User: The target is a bacterial TIR domain-containing protein.

Target sequence: MMCVGENNLKVFISHYQDDSDIAGQVQHFLKAYHVDAYLDVLDKTLTGDGEALTAHLKAEMNKCTDLLVVVSIGTYQSSWVPFEIGMAAHKDLPTVTYLAQNVRLPEYLDFWPRIRYLEQLRFYVEERRSHERKMKMANESRCYSGVFRMDSVPTTEDFYSDLKRRLIMGR

Starting minibinder: SVLEERIRIMRLLFEDSPAVQELLQALEEGVPVEEAERRAREEARRRGKSGDPTFKFLLEAYQIMKRQAQ

Predicted structure:
């Protein structure tokens, strides 16, 4: 039985304007696993003054717990994708990439886990939920005793290592 | 310009980071990227936030926007 409030993950899906169909497939898969997802439309639909754009981007990113970047050859041309990644990095949001085709990652994305197939998104969801449970347990233990320090608290790097391992192993 | 508008948006989104503000200000003034990053990282160090990865991503965005504006 899932706990009340178990759907606290929300993925901001960053993508180049021409990749909206692929990004929609990712969104659909995540929602089928009960992970909410926001499709970023800043590259193709927002116009007007910068204050409205800023407020919209802040509001949507603040609702999200994760960033997923859809990568295609078109991603090399997007100034907006690296900007959104910068926002996510500033907030230390867990970040992953989805390689839509047989493309080489831009160098600035090389650090993050690489998902190549929709089926592998299951590994991402499972590892992310495992990480959230560990974070929740660490917080409860800290409240109880104050014994836990930074070296015992799960980090975003722990999540990356765990997910990368599963992606390589295929299980 | 589109570049100036995008930098203004970045300033608003990162208003809580003096180091990012230093980066964006220097870039807008035409300071070379390497020096702009150096200044921003020095400001981050003064505030105990060395190693912030944000600068690399914002610089990548800036370089793309600058190329597209030409």
């Amino acid at each position: 039985m899932m706990c009340v409030g178990e759907n606290n993950l929300k993925v901001f899906i960053s993508h180049y304007q021409d990749d909206s169909d692929i990004a929609g497939q990712v969104q659909h898969f995540l929602k089928a696993y009960h992970v909410d997802a926001y499709l970023d439309v800043l590259d193709k639909t927002l116009t007007g003054d910068g204050e409205a754009l800023t407020a919209h981007l802040k509001a949507e990113m603040n609702k999200c717990t994760d960033l997923l970047v859809v990568v295609s050859i078109g991603t090399y041309q997007s100034s907006w994708v690296p900007f959104e990644i910068g926002m996510a990095a500033h907030k230390d949001l867990p970040t992953v990439t989805y390689l839509a085709q047989n493309v080489r990652l831009p160098e600035y994305l090389d650090f993050w886990p690489r998902i190549r197939y929709l089926e592998q998104l299951r590994f991402y969801v499972e590892e992310r939920r495992s990480h959230e449970r560990k974070m929740k347990m660490a917080n409860e233990s800290r409240c109880y005793s104050g014994v836990f320090r930074m070296d015992s608290v799960p980090t975003t790097e722990d999540f990356y290592s765990d997910l990368k391992r599963r992606l390589i192993m295929g299980r | 310009s589109v570049l100036e508008e995008r930098i203004r948006i970045m300033r608003l989104l990162f208003e809580d980071s003096p180091a990012v503000q230093e980066l964006l200000q220097a870039l807008e003034e035409g300071v070379p990227v390497e020096e702009a990053e150096r200044r921003a990282r020095e400001e981050a160090r003064r505030r105990g936030k060395s190693g912030d990865p944000t600068f690399k991503f914002l610089l990548e965005a800036y370089q793309i926007m600058k190329r597209q504006a030409q």

Expert: Every structure and effect discussed here is computed, and none comes from a binding measurement.

User: What does the first step, Pro53Leu/Phe57Ala in the binder's fourth helix, do?

Expert: Predicted affinity is much higher, and this design becomes the baseline. Pro53 only grazes the target's Ala89, whereas leucine rests against its Phe111 and Trp112. The binder's Phe57 spreads over the target's Ile85, Gly86, Ala89, Tyr108 and Trp112, while alanine touches just Ile85. Leucine suits an aromatic patch, and removing the ring may relieve crowding, but this step cannot separate the two effects.

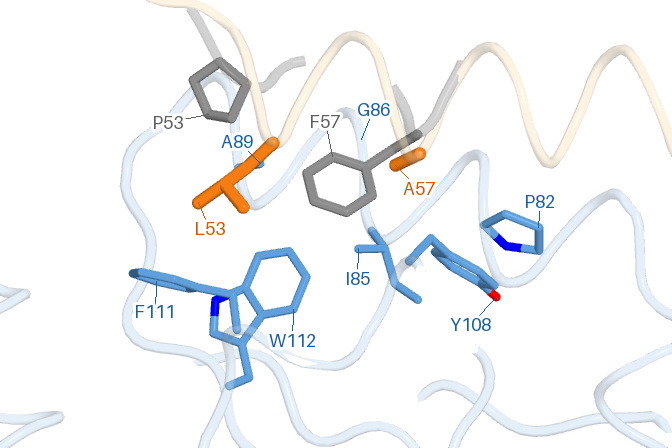
Pro53Leu/Phe57Ala near the target's Ile85, Phe111 and Trp112, with old side chains gray, new ones orange and target residues blue. These views use one predicted model apiece and draw its polar contacts as dashes; the discussion ignores those that don't recur across predictions.

User: What about Ala57Glu?

Expert: It is predicted to impair binding severely, so alanine stays. Glutamate adds contacts with the target's Pro82 and Gly86 and a hydrogen bond to its Trp112. These probably do not repay the cost of fitting a larger, charged group against a mostly nonpolar surface.

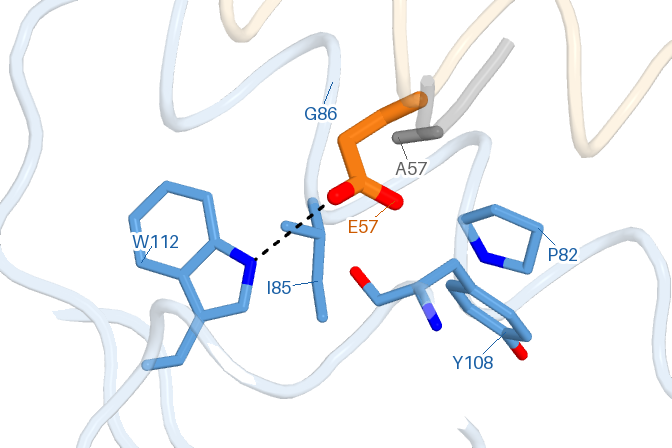
Ala57Glu beside the target's Pro82, Ile85, Gly86 and Trp112.

User: And Leu13Met, in the first helix?

Expert: The modelled interaction gets stronger, and Met13 joins the baseline. Like leucine, it lies against the target's Thr54, Lys58, Phe83 and Met87, and in this model it also reaches the target's Leu57. An unbranched, flexible side chain may settle more easily into this hydrophobic site.

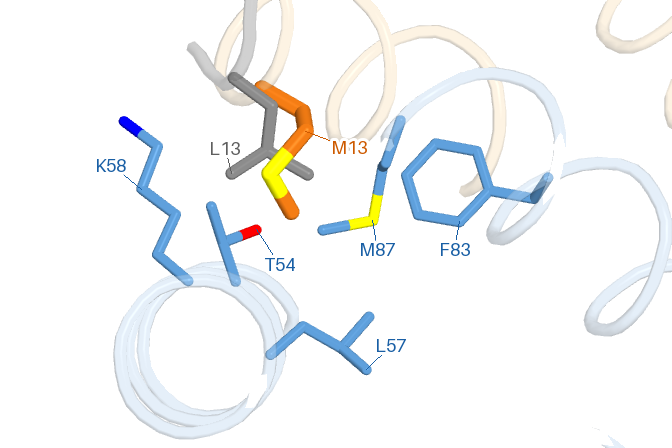
Leu13Met among the target's Thr54, Leu57, Lys58, Phe83 and Met87.

User: How does Ala61Ser fare?

Expert: Predicted affinity is higher, so the baseline takes on Ser61. Serine keeps alanine's contacts with the target's Pro82 and Phe83 and adds a hydrogen bond to the backbone of its Ser79. The likely benefit is a polar link gained with very little extra bulk.

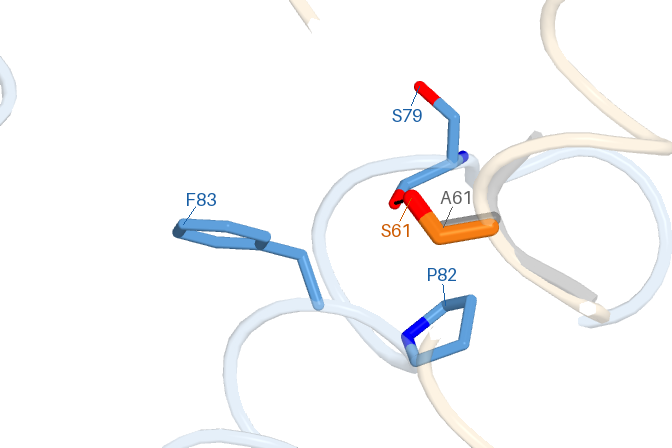
Ala61Ser with the target's Ser79, Pro82 and Phe83.

User: What happens with Ala57Ser/Ser61Ile?

Expert: The modelled interaction gets much weaker, and both mutations are dropped. Ser57 leaves the target's Ile85 and only brushes its Trp112. Ile61 still touches the target's Pro82 but loses Phe83 and the bond to Ser79. A branched side chain may be too bulky there, though either mutation could be responsible.

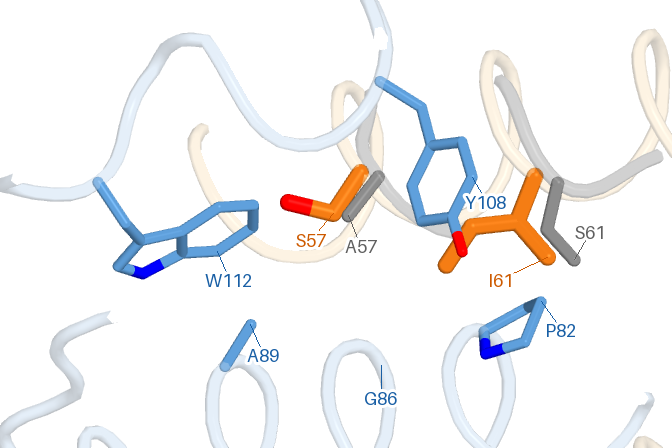
Ala57Ser/Ser61Ile near the target's Pro82, Tyr108 and Trp112, with the old binder laid onto the new pose.

User: Does Met65Leu make a difference?

Expert: Predicted affinity is essentially unchanged, and the baseline keeps methionine. Both side chains lean on the target's Ser79, so this spot seems to accept either hydrophobic shape.

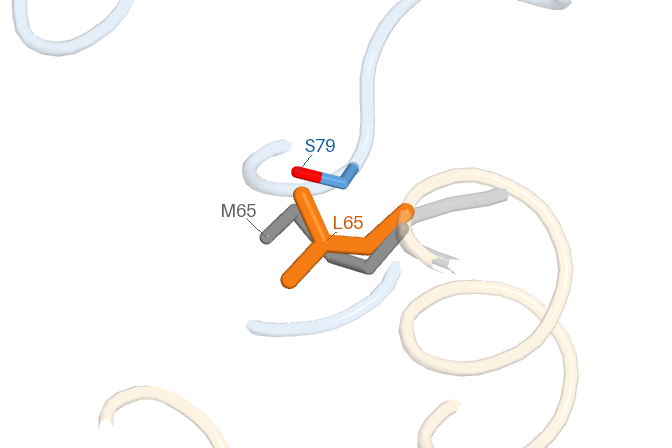
Met65Leu next to the target's Ser79.

User: Next is Leu12Met/Leu58Gln.

Expert: This pair is predicted to impair binding greatly and is not kept. The binder's Leu12 rests on the target's Glu51, which methionine hardly reaches. Gln58 stays against the target's Phe83, as leucine does, and hydrogen-bonds to its backbone. The binder's Glu5 also ends up near the target's Asp49, a like charge. That repulsion, looser packing or a polar amide at a hydrophobic contact could each contribute.

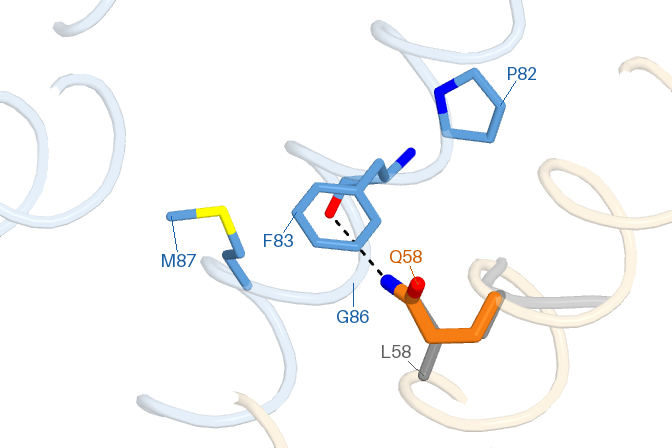
Leu58Gln near the target's Pro82, Phe83, Gly86 and Met87.

User: What about Asp16Leu, in the loop after the first helix?

Expert: Predicted affinity is far lower, so aspartate remains. Asp16 hydrogen-bonds to the target's His90, while leucine finds no lasting contact. The carboxylate probably anchors this loop in a way that a hydrocarbon side chain cannot.

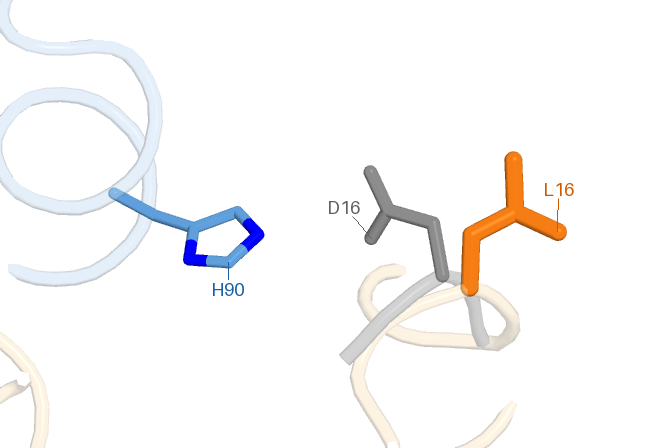
Asp16Leu beside the target's His90.

User: And Arg6Leu/Ser61Lys?

Expert: The modelled interaction gets far weaker, and the baseline stands. In the baseline, Arg6 and Ser61 both hydrogen-bond to the target's Ser79, and Arg6 also lies on its Trp80. The variant cannot be placed reliably on the target, so its contacts are unknown. Lysine may be too long for serine's space, but this pair cannot show that.

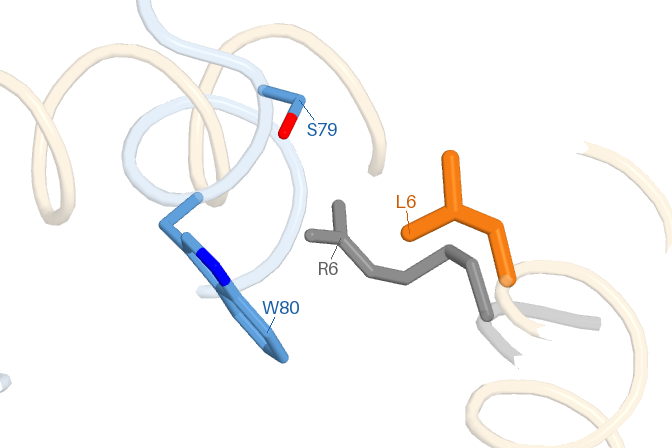
Arg6Leu near the target's Ser79 and Trp80, with the variant laid onto the earlier design's pose.

User: What does Leu53Phe/Leu58Phe do?

Expert: It is predicted to impair binding heavily, and both leucines stay. Phe53 meets the same target residues as leucine, Phe111 and Trp112, while Phe58 keeps the target's Phe83 and adds Gly86. Elsewhere, the binder's Ile9 loses Phe83 and its Phe14 loses Gly86. One or both rings may be nudging the first helix out of place.

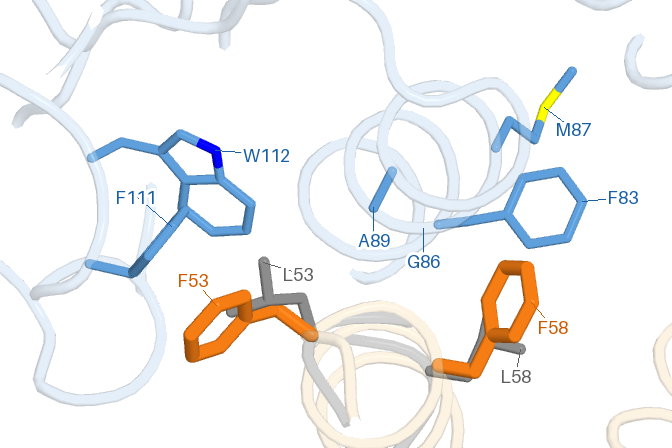
Leu53Phe/Leu58Phe with the target's Phe83, Gly86, Phe111 and Trp112.

User: How about Leu53Tyr/Ser61Ala?

Expert: Predicted affinity is much lower, so neither carries forward. Tyrosine retains the contacts with the target's Phe111 and Trp112. Alanine retains its Pro82 and Phe83 but gives up the bond to the Ser79 backbone. Undoing the serine gain plausibly explains part of the drop, and a ring at binder position 53 may add to it.

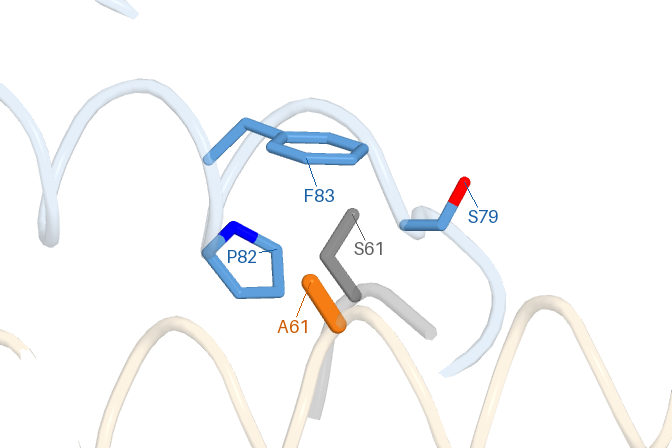
Ser61Ala against the target's Ser79, Pro82 and Phe83.

User: What follows from Met13Leu/Phe14Gln?

Expert: The modelled interaction gets considerably weaker, and the pair is discarded. Leu13 touches the same target residues as methionine, though it reverses an earlier gain. Phe14 covers the target's Phe83, Gly86, Met87 and His90, of which glutamine keeps only Phe83 and Met87. The binder's Asp16 also loses its bond to His90. The ring may both fill this patch and steady the loop, but its share of the loss is uncertain.

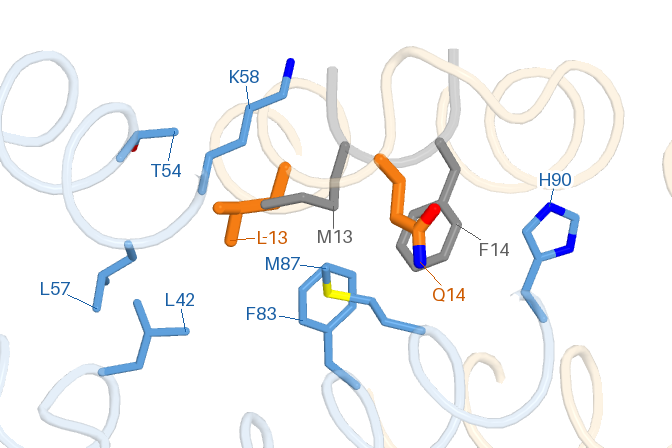
Met13Leu/Phe14Gln near the target's Thr54, Lys58, Phe83, Met87 and His90.

User: And Leu12Phe/Ala57Tyr?

Expert: Together they are predicted to impair binding sharply, leaving the baseline as it is. Phe12 trades the target's Glu51 for its Thr54, Ala55 and Lys58. Tyr57 reaches beyond the target's Ile85 to pack and hydrogen-bond with its Tyr108 and Trp112. These added contacts do not explain the loss, although crowding is possible.

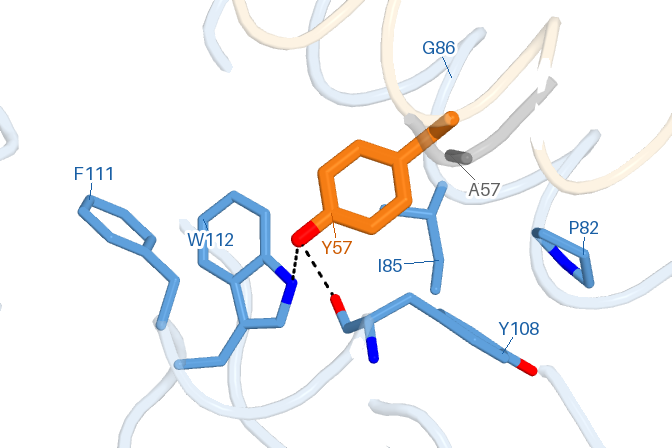
Ala57Tyr with the target's Ile85, Tyr108 and Trp112.

User: What does Leu58Arg do?

Expert: Predicted affinity is far lower, and leucine is retained. Arginine comes off the target's Phe83 and merely skims its Gly86 and His90. The binder's Arg6 also loses its hold on the target's Ser79 and Trp80. Taken with the glutamine and phenylalanine variants, this suggests that the position prefers a medium-sized aliphatic group.

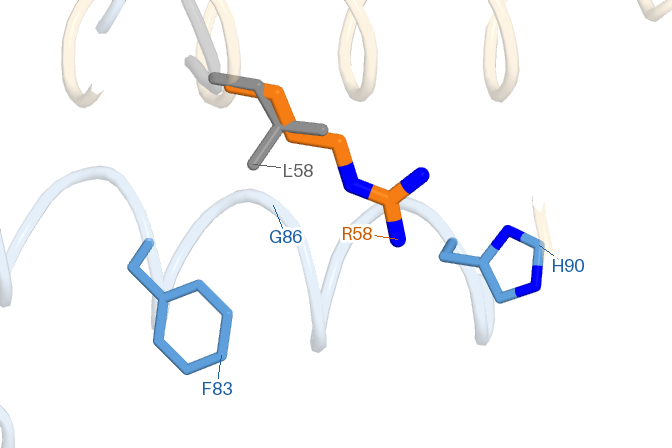
Leu58Arg near the target's Phe83, Gly86 and His90.

User: What about Ala57Phe, restoring the starting residue?

Expert: The modelled interaction gets much weaker, so alanine stays. The ring touches the target's Pro82, Tyr108 and Trp112 as well as Ile85, yet its bulk probably keeps the helix from seating well. Because this mutation comes alone, it shows that alanine is favored here, at least with Leu53 present.

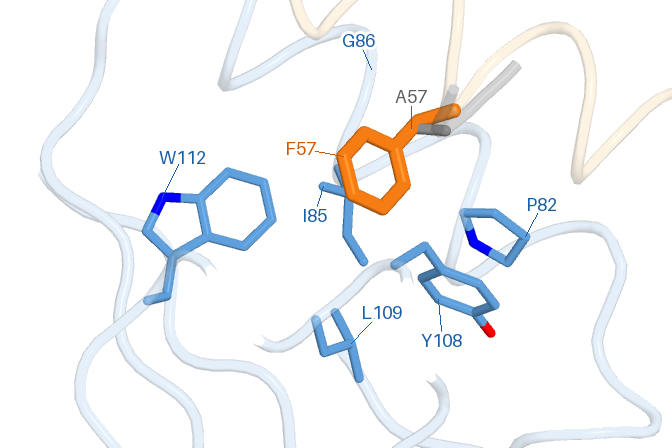
Ala57Phe among the target's Pro82, Ile85, Tyr108 and Trp112.

User: And Arg6Ile?

Expert: Predicted affinity holds about level, and the baseline keeps arginine. Isoleucine makes no persistent contact, giving up the hydrogen bonds to the target's Ser79 and the packing on its Trp80. Those contacts apparently add little overall, which points to Ser61Lys as the likelier problem in Arg6Leu/Ser61Lys.

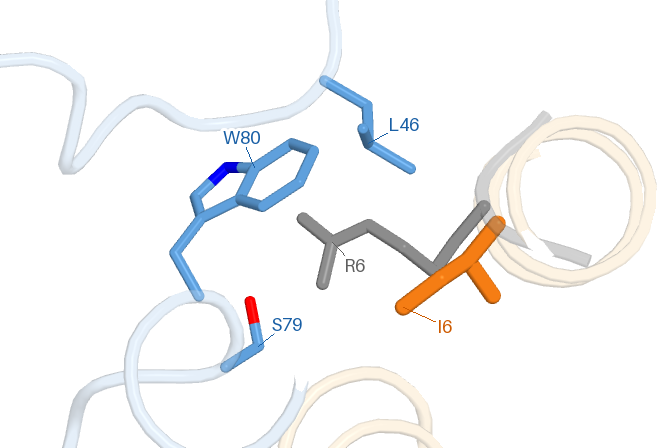
Arg6Ile beside the target's Ser79 and Trp80.

User: How does Arg8Gln/Ile64Arg turn out?

Expert: It is predicted to impair binding and is set aside. Gln8 loses arginine's salt bridge with the target's Glu51. Ile64 rests on the target's Ser78 and Ser79, whereas Arg64 hydrogen-bonds to the backbone of its Thr75, Tyr76 and Ser78. The new bonds may not offset the lost charge pair, though the two mutations cannot be judged separately.

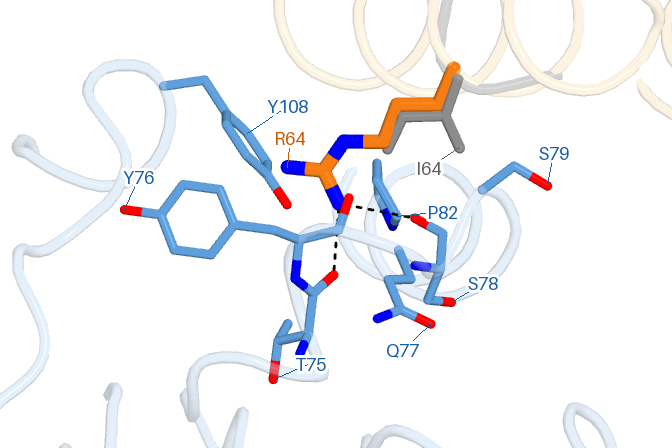
Ile64Arg with the target's Thr75, Tyr76, Ser78 and Ser79.

User: What happens with Glu5Ala/Ser61Lys?

Expert: Predicted affinity is much lower, and the pair is dropped. No dependable bound arrangement emerges, so there are no new contacts to read. Glu5 has only a glancing contact with the target's Gly50, while Ser61 sits against its Ser79, Pro82 and Phe83. Both variants carrying Lys61 lose a reliable pose, making lysine the probable cause.

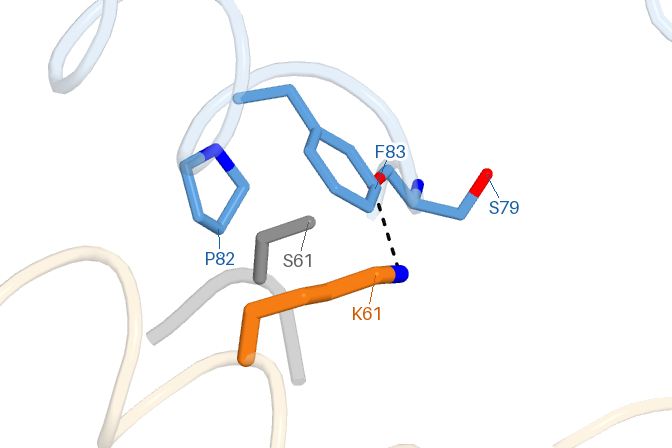
Ser61Lys near the target's Ser79, Pro82 and Phe83.

User: Which design is best overall?

Expert: The baseline carrying Leu13Met/Pro53Leu/Phe57Ala/Ala61Ser, whose predicted affinity is far higher than the starting design's and whose interface is modelled with confidence.

Final sequence: SVLEERIRIMRLMFEDSPAVQELLQALEEGVPVEEAERRAREEARRRGKSGDLTFKALLESYQIMKRQAQ

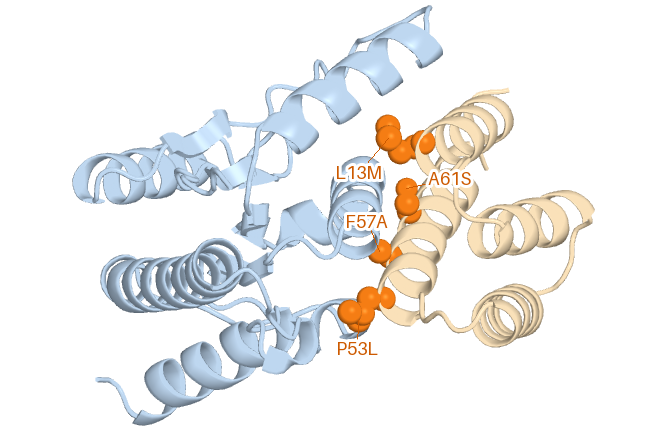
The whole final complex, with the target pale blue, the binder pale orange and side chains that differ from the start as orange spheres.

User: So what does this target want from a binder?

Expert: The predictions favor hydrophobic packing around the target's Phe83 and Met87, supplied by the binder's Met13, Phe14 and Leu58, with Ile9 and Met10 alongside. The binder's Leu53 covers the target's Phe111 and Trp112, although its effect is never isolated.

Small side chains are favored where the fourth helix lies close to the target: alanine at binder position 57, against Ile85, and serine at 61, bonding to the Ser79 backbone. The binder's Asp16 appears important as a partner for the target's His90, and the salt bridge from its Arg8 to the target's Glu51 may help. Binder positions 6 and 65 tolerate the single substitutions tried.

The predictions argue against bulk or charge at binder position 57, arginine at 58 and leucine at 16. From paired mutations, and so less certainly, they also disfavor large side chains at 61, rings at 53 or 58, and glutamine at 14 or 58. Extra contacts alone are a poor guide, since several variants gain them while predicted affinity falls.